# Minibinder design against EutN

The target is the bacterial ethanolamine utilization protein EutN.

Target sequence: MQMARVIGEVVSTVKDAKLTGITLLVVQPITPAGADTGRTLVALDSVGAGVGEHVFFVRGKEASFPFYPAEPPADAAIIGIVDHWDLA

Starting binder sequence: QILLSFNFKAGRGYRVDASIDRVSGDDDNDEYRLTLRARRDDDDRDRVVYAFIFRRGDETRFVFDYDDDDDEVPFLIWLLRAFLDFFLDLL

In silico complex, binder last:
Amino acid sequence: MQMARVIGEVVSTVKDAKLTGITLLVVQPITPAGADTGRTLVALDSVGAGVGEHVFFVRGKEASFPFYPAEPPADAAIIGIVDHWDLA
Amino acid sequence: QILLSFNFKAGRGYRVDASIDRVSGDDDNDEYRLTLRARRDDDDRDRVVYAFIFRRGDETRFVFDYDDDDDEVPFLIWLLRAFLDFFLDLL
């Protein structure tokens, strides 16, 4: 699981019936300090995130779990919207 | 000592308070506790799940603590494992 900032939405690229009704968001991975880390990617939204929000996302096999019993072709999924966090 | 804390909206309508605490003092051992406290509007009870991390030299051990009588616990443990991976990447 990683933190990210939602920076955009993917529009009109979905042709697979298994993705119908699923929002695709573009995320920028960040450290907890807010620094960008790594490349942007597309993630399936399971929690109703919006552009400008901070999120947790998962990659790989676990990315389809939030959509069970559906099995969308997912390499990444947003699993949480982070409202607040504090670093000691 | 609380190192990190998060408030986030998760799936299944859960609001989650997550924290990472250092439990052991300044000895040669590192002991951490990860806590997920989950709430939702259609349930009167808070659900709490823990992961304990024990680091001693080259060894790392994990212990999970949860109520196995609750059919929502598998989802919360999945979320706790994802949060554990997040913390391990920060170490």

All structures and binding outcomes here are computed predictions, not measurements.

Candidate 1 carries S5K/N7R/L90M. In the binder's first strand, S5 makes a backbone hydrogen bond with target D86, and N7 does so with target D83 and H84; helix residue L90 rests on target P32. There is reason to expect that these mutations weaken binding, so they are dropped. Those contacts persist, but R7 settles against target D83 and binder R15 loses its salt bridge to that residue. The arginines may compete for the carboxylate.

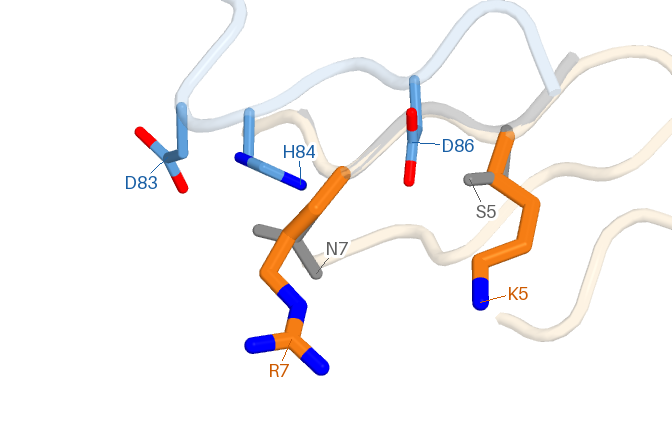
N7R and S5K beside target D83, H84 and D86, with old side chains gray, new ones orange and target residues blue. Only one of the repeated predictions is pictured each time, with dashes for its possible hydrogen bonds; the description keeps to bonds found in a majority of the models.

Candidate 2 carries F6L/L79F/F86Y. Strand residue F6 contacts target M3, F56 and W85. In the helix, L79 grazes target I79, and F86 covers target M1, M3, P32 and F56. Taken together, the mutations appear to disfavor predicted binding strongly, and the parent sequence stays. F79 gains packing with target I79, but L6 loses target M3, Y86 loses target M3 and P32, and binder F8 leaves target F56. Binder W78 also loses its hydrogen bond to target E62. A smaller side chain and an added hydroxyl probably fit this hydrophobic patch poorly.

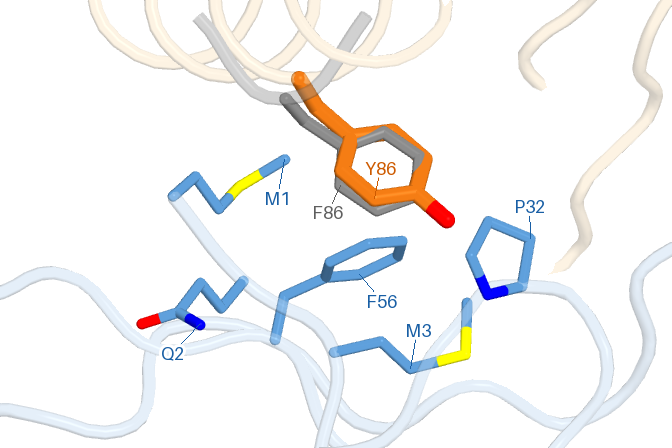
F86Y with target M1, Q2, M3, P32 and F56.

Candidate 3 carries N7D/V23L. N7 pairs with target D83 and H84 through its backbone, while V23, in the second strand, has no lasting target contact. The predicted binding verdict is steady, and the parent sequence is retained. L23 remains out of contact. D7 keeps the pairing despite placing a negative charge near target D83, which suggests that the backbone matters most here.

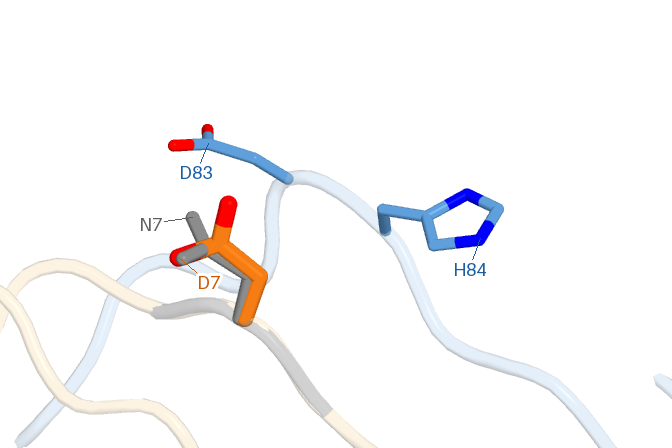
N7D with target D83 and H84.

Candidate 4 carries S5Y/A82N. S5 bonds to the backbone of target D86, and helix residue A82 touches target M1. There is reason to expect stronger binding, and this becomes the parent sequence. Y5 keeps the backbone bond and lays its ring against target H84, while N82 reaches target V58 as well as M1. Both larger side chains plausibly add buried surface, though their contributions cannot be separated.

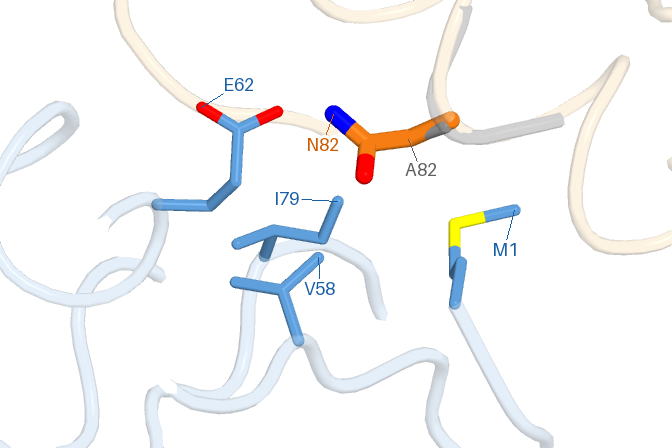
A82N with target M1, V58, E62 and I79.

Candidate 5 carries F8R/N82D. Strand residue F8 sits against target F56 and V82, and N82 against target M1 and V58. In the model, the pair appears to disfavor binding heavily, and it is discarded. The complex cannot be placed with confidence, so no new contacts can be described. Both mutations put charge against nonpolar surface, where shedding water is likely to be costly.

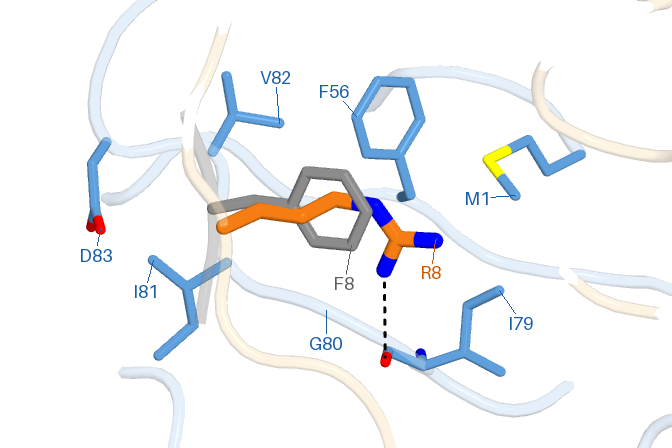
F8R with target M1, F56 and the stretch from I79 to D83.

Candidate 6 carries L4M/K9R, both in the first strand. L4 contacts target L87, and K9 both leans on target I81 and bonds to its backbone. The predicted binding verdict is improved, and both mutations enter the parent sequence. M4 and R9 preserve those contacts, and R9 adds salt bridges to target E53 and D83. Arginine's broad charged head can span neighboring carboxylates, making it the likelier source of the gain, although it is not tested alone.

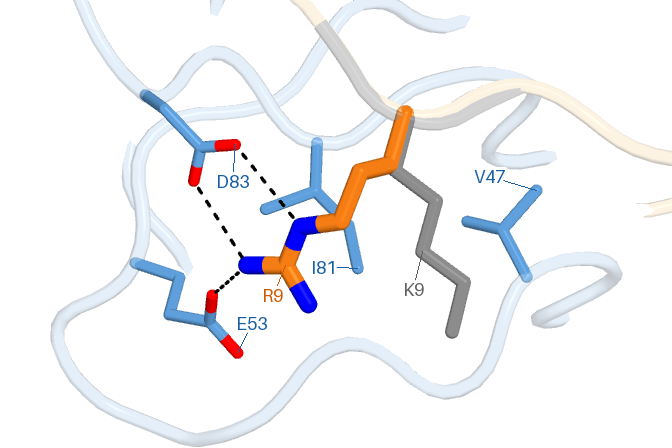
K9R with target V47, E53, I81 and D83.

Candidate 7 carries F8M/F75M/F86H. F8 contacts target F56 and V82, helix residue F75 brushes target F65, and F86 lies on the patch around target M1 and F56. Binding is expected to be much weaker, so the parent sequence stands. M8 keeps only target V82, H86 keeps only target F56, and M75 has no stable contact. Binder W78 and F83 gain some packing, while N82 loses target V58. The flexible methionines and polar histidine probably cover less nonpolar surface than the phenyl rings.

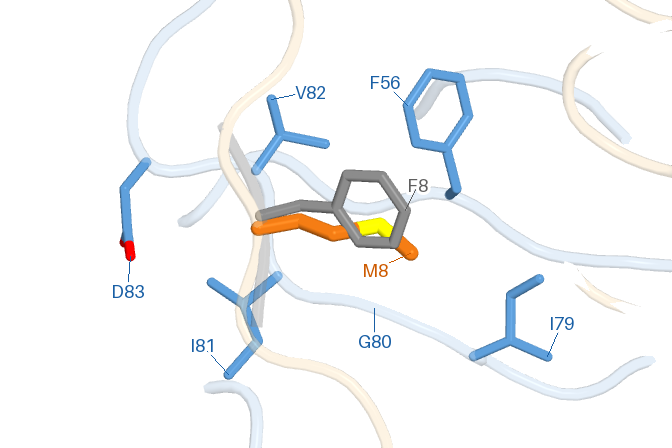
F8M with target F56 and the stretch from I79 to D83.

Candidate 8 carries A10M/W78Y. Strand residue A10 lightly touches target V47 and I79. W78 hydrogen-bonds to target E62 and nestles against target F65, P66 and I79. Together, the mutations appear to disfavor predicted binding, and neither is kept. M10 packs against target I79, while Y78 bonds to the backbone of target E62 and loses target P66. The smaller ring may fit less well, or methionine may crowd the site.

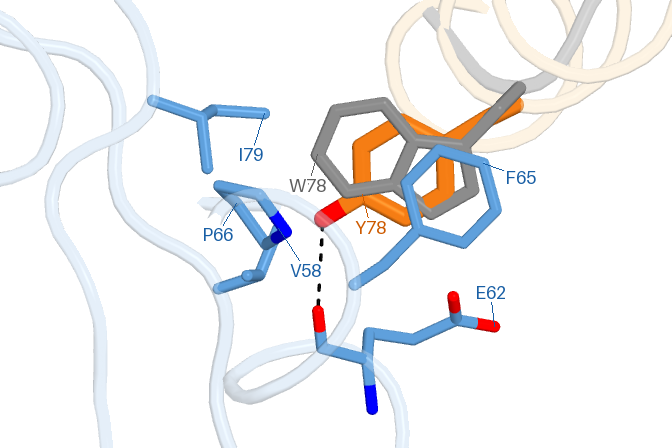
W78Y with target V58, E62, F65, P66 and I79.

Candidate 9 carries I2R/F6Y/F8W. I2 only skims target A88, F6 contacts target F56 and W85, and F8 contacts target F56 and V82. The predicted binding verdict is worsened, leaving the parent sequence in place. R2 stays peripheral, Y6 adds target L87 and W8 adds target G80, but binder N82 loses target V58. The contacts do not clearly explain the decline; bulkier rings may displace the helix.

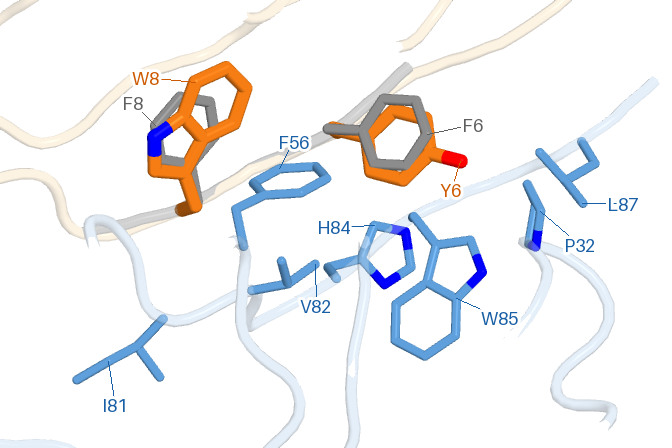
F6Y and F8W with target P32, F56, I81, V82, H84, W85 and L87.

Candidate 10 carries R9N/R15F. R9 forms salt bridges with target E53 and D83, and R15, in the second strand, forms one with target D83. There is reason to expect weaker binding, and the mutations are set aside. N9 keeps the backbone bond to target I81 and hydrogen-bonds to target D83, while F15 makes no lasting contact. Neutral side chains seem a poor substitute for positive charge at this acidic patch.

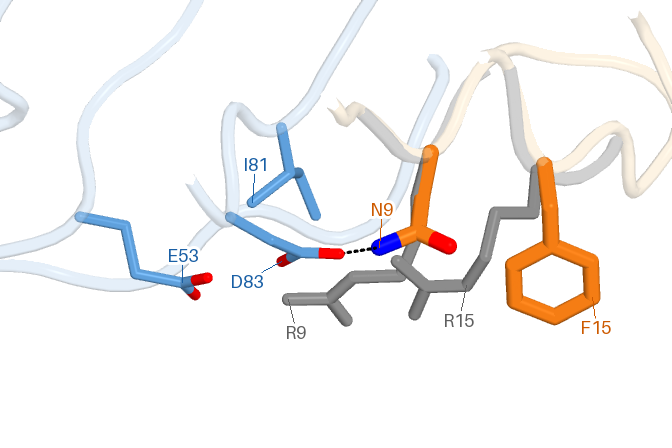
R9N and R15F with target E53, I81 and D83.

Candidate 11 carries I2R/I20A/L84V. I2 grazes target A88, while I20 in the second strand and L84 in the helix have no persistent target contact. As a set, the mutations appear to favor predicted binding, and they join the parent sequence. None of the new side chains gains a contact, though binder F6 takes over packing with target L87 from M4. The contacts leave the gain unexplained; the binder's own packing may have shifted.

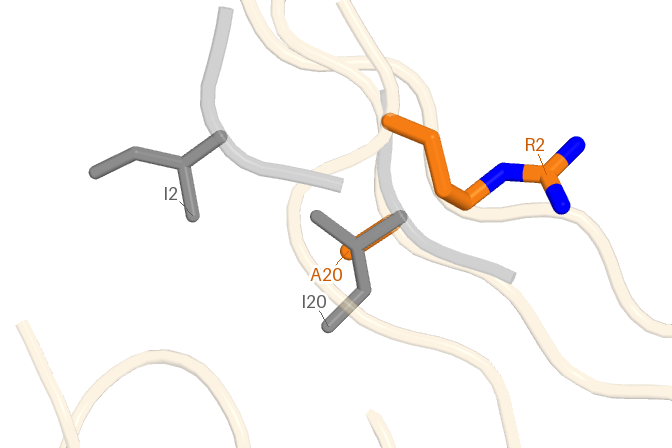
I2R and I20A, with the old binder laid onto the new pose and no target residue close enough to draw.

Candidate 12 carries Y5A/W78F. Y5 rests on target H84, and W78 bonds to target E62 while touching target F65, P66 and I79. The predicted binding verdict is steady, so the parent sequence is unchanged. A5 keeps only its backbone bond. F78 loses the hydrogen bond but packs against all of W78's partners, and binder R81 gains a salt bridge to target E62. Neither the tyrosine ring nor the indole hydrogen bond seems essential, though the new bridge may compensate.

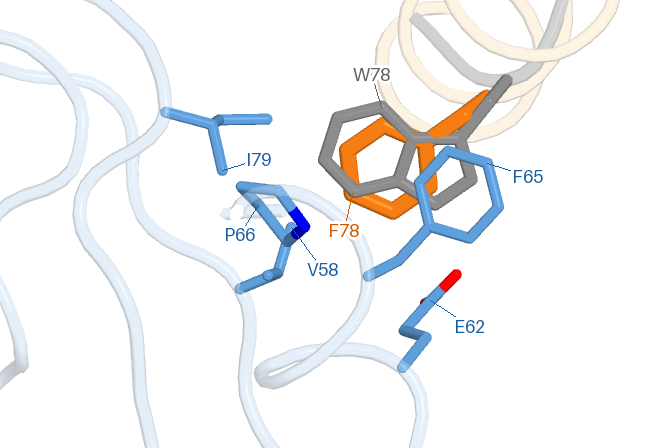
W78F with target V58, E62, F65, P66 and I79.

Candidate 13 carries Y50S/L90Q. Y50, in the fourth strand, has no regular target contact, and L90 touches target P32. Binding is expected to be neither stronger nor weaker, and the mutations are not adopted. S50 stays out of contact and Q90 still meets target P32, although binder F6 loses target L87. The helix end is probably exposed enough to accept a polar group.

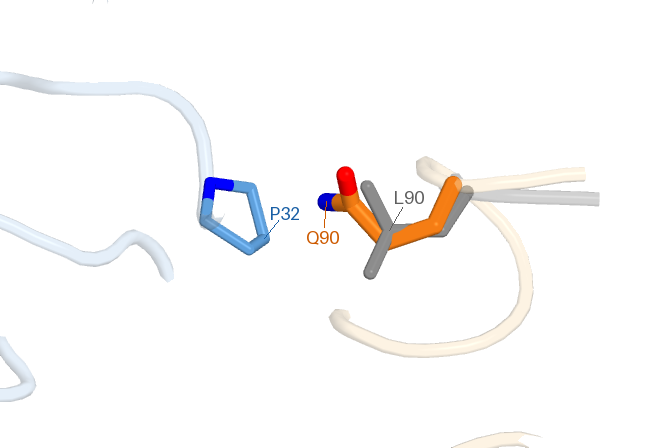
L90Q with target P32.

Candidate 14 carries Y5R/N82K. Y5 lies against target H84, and N82 against target M1 and V58. The pair appears to be binding-neutral in the model, and the parent sequence remains. K82 adds packing with target E62 and I79 and a salt bridge to E62, but R5 loses target H84 and binder W78 loses target P66. These gains and losses may cancel.

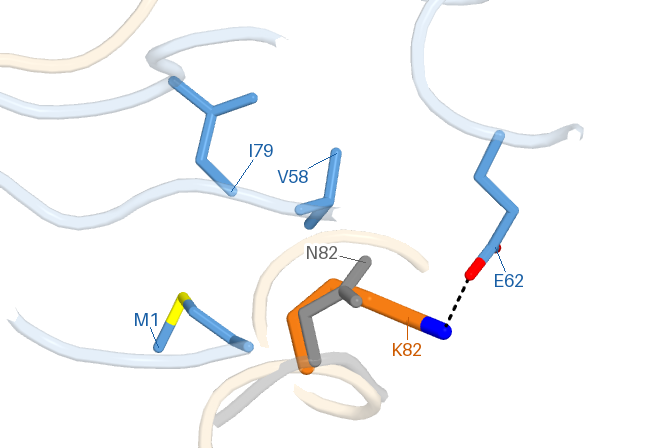
N82K with target M1, V58, E62 and I79.

Candidate 15 carries Y5L/F75W/L79N. Y5 contacts target H84, while F75 and L79 only brush target F65 and I79, respectively. The predicted binding verdict is sharply worsened, and nothing is carried forward. L5 loses target H84, W75 packs against target F65, and N79 bonds to the backbone of target I79. Since candidates 12 and 14 tolerate losing Y5, suspicion falls on the helix mutations. They may disturb the binder's core, which target contacts would not reveal.

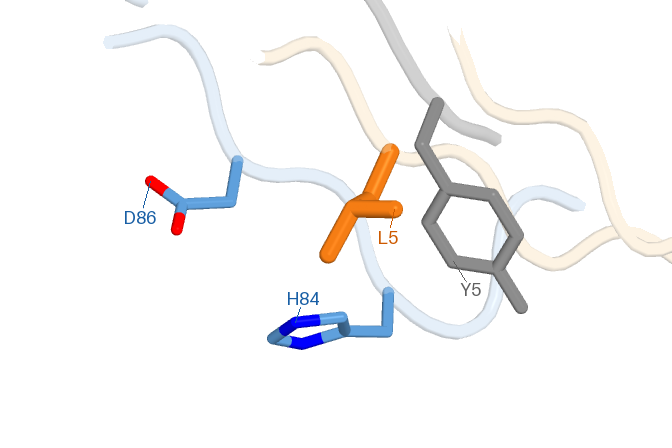
Y5L with target H84 and D86.

Candidate 16 carries F8N/R9I. F8 contacts target F56 and V82, and R9 bridges target E53 and D83. There is reason to expect far weaker binding, so the parent sequence is kept. N8 makes only glancing contacts, and I9 retains just the backbone bond to target I81. The mutations put a polar group at a nonpolar site and a nonpolar group at a charged one, and both probably contribute.

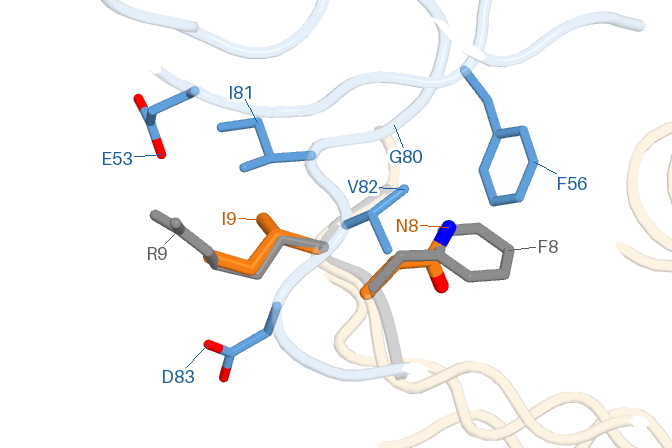
R9I and F8N with target E53, F56 and the stretch from G80 to D83.

Candidate 17 carries M4P/F6K. M4 lightly touches target D86 and L87, and F6 sits against target F56, W85 and L87. Together, the mutations appear to disfavor predicted binding severely, and they are dropped. K6 merely grazes target H84. P4 makes a backbone bond with target D86, but binder L3 and Y5 lose theirs to target A88 and D86. Proline lacks a backbone NH and lysine suits nonpolar surfaces poorly, so either could unsettle the strand pairing.

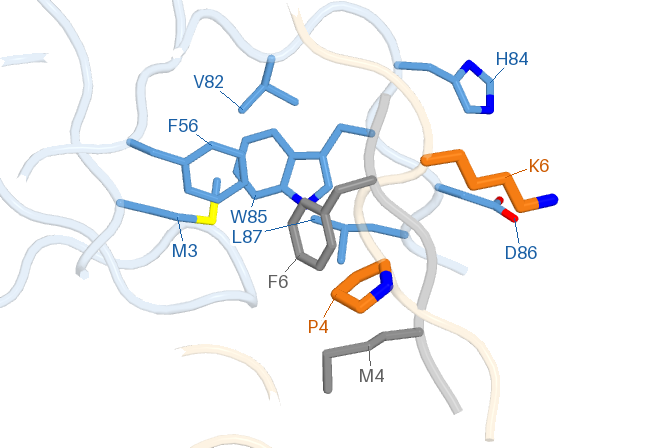
F6K and M4P with target M3, F56, V82, H84, W85, D86 and L87.

The best design is candidate 11, which accumulates I2R/L4M/S5Y/K9R/I20A/A82N/L84V. It is predicted to bind far better than the starting binder, with a confidently modelled interface.

Final binder sequence: QRLMYFNFRAGRGYRVDASADRVSGDDDNDEYRLTLRARRDDDDRDRVVYAFIFRRGDETRFVFDYDDDDDEVPFLIWLLRNFVDFFLDLL

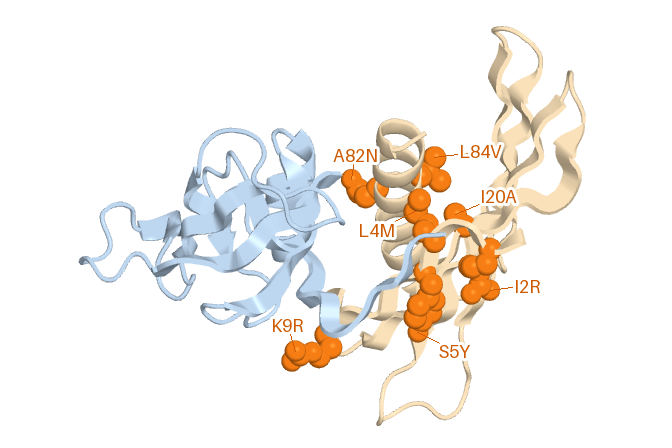
The final complex, with the target pale blue, the binder pale orange and side chains that differ from the start as orange spheres.

The predictions favor a binder strand whose positions 3, 5, 7 and 9 pair through the backbone with the target strand running from I81 to A88. They favor phenylalanine at binder positions 6, 8 and 86, covering the hydrophobic surface around target F56. Every candidate that replaces one of these fares worse, although each carries other mutations too. Arginines at binder positions 9 and 15 suit the acidic patch of target E53 and D83, and tryptophan or phenylalanine at 78 suits target F65, P66 and I79.

Binder positions 5 and 90 are more permissive, and 82 accepts asparagine or lysine beside target M1 and V58. The predictions argue against polar or charged replacements for the central phenylalanines, proline in the pairing strand, and removing the arginines facing the acidic patch. Binder F75 and L79 also warrant caution despite their slight target contact, since candidates that alter them are all predicted to bind much more weakly.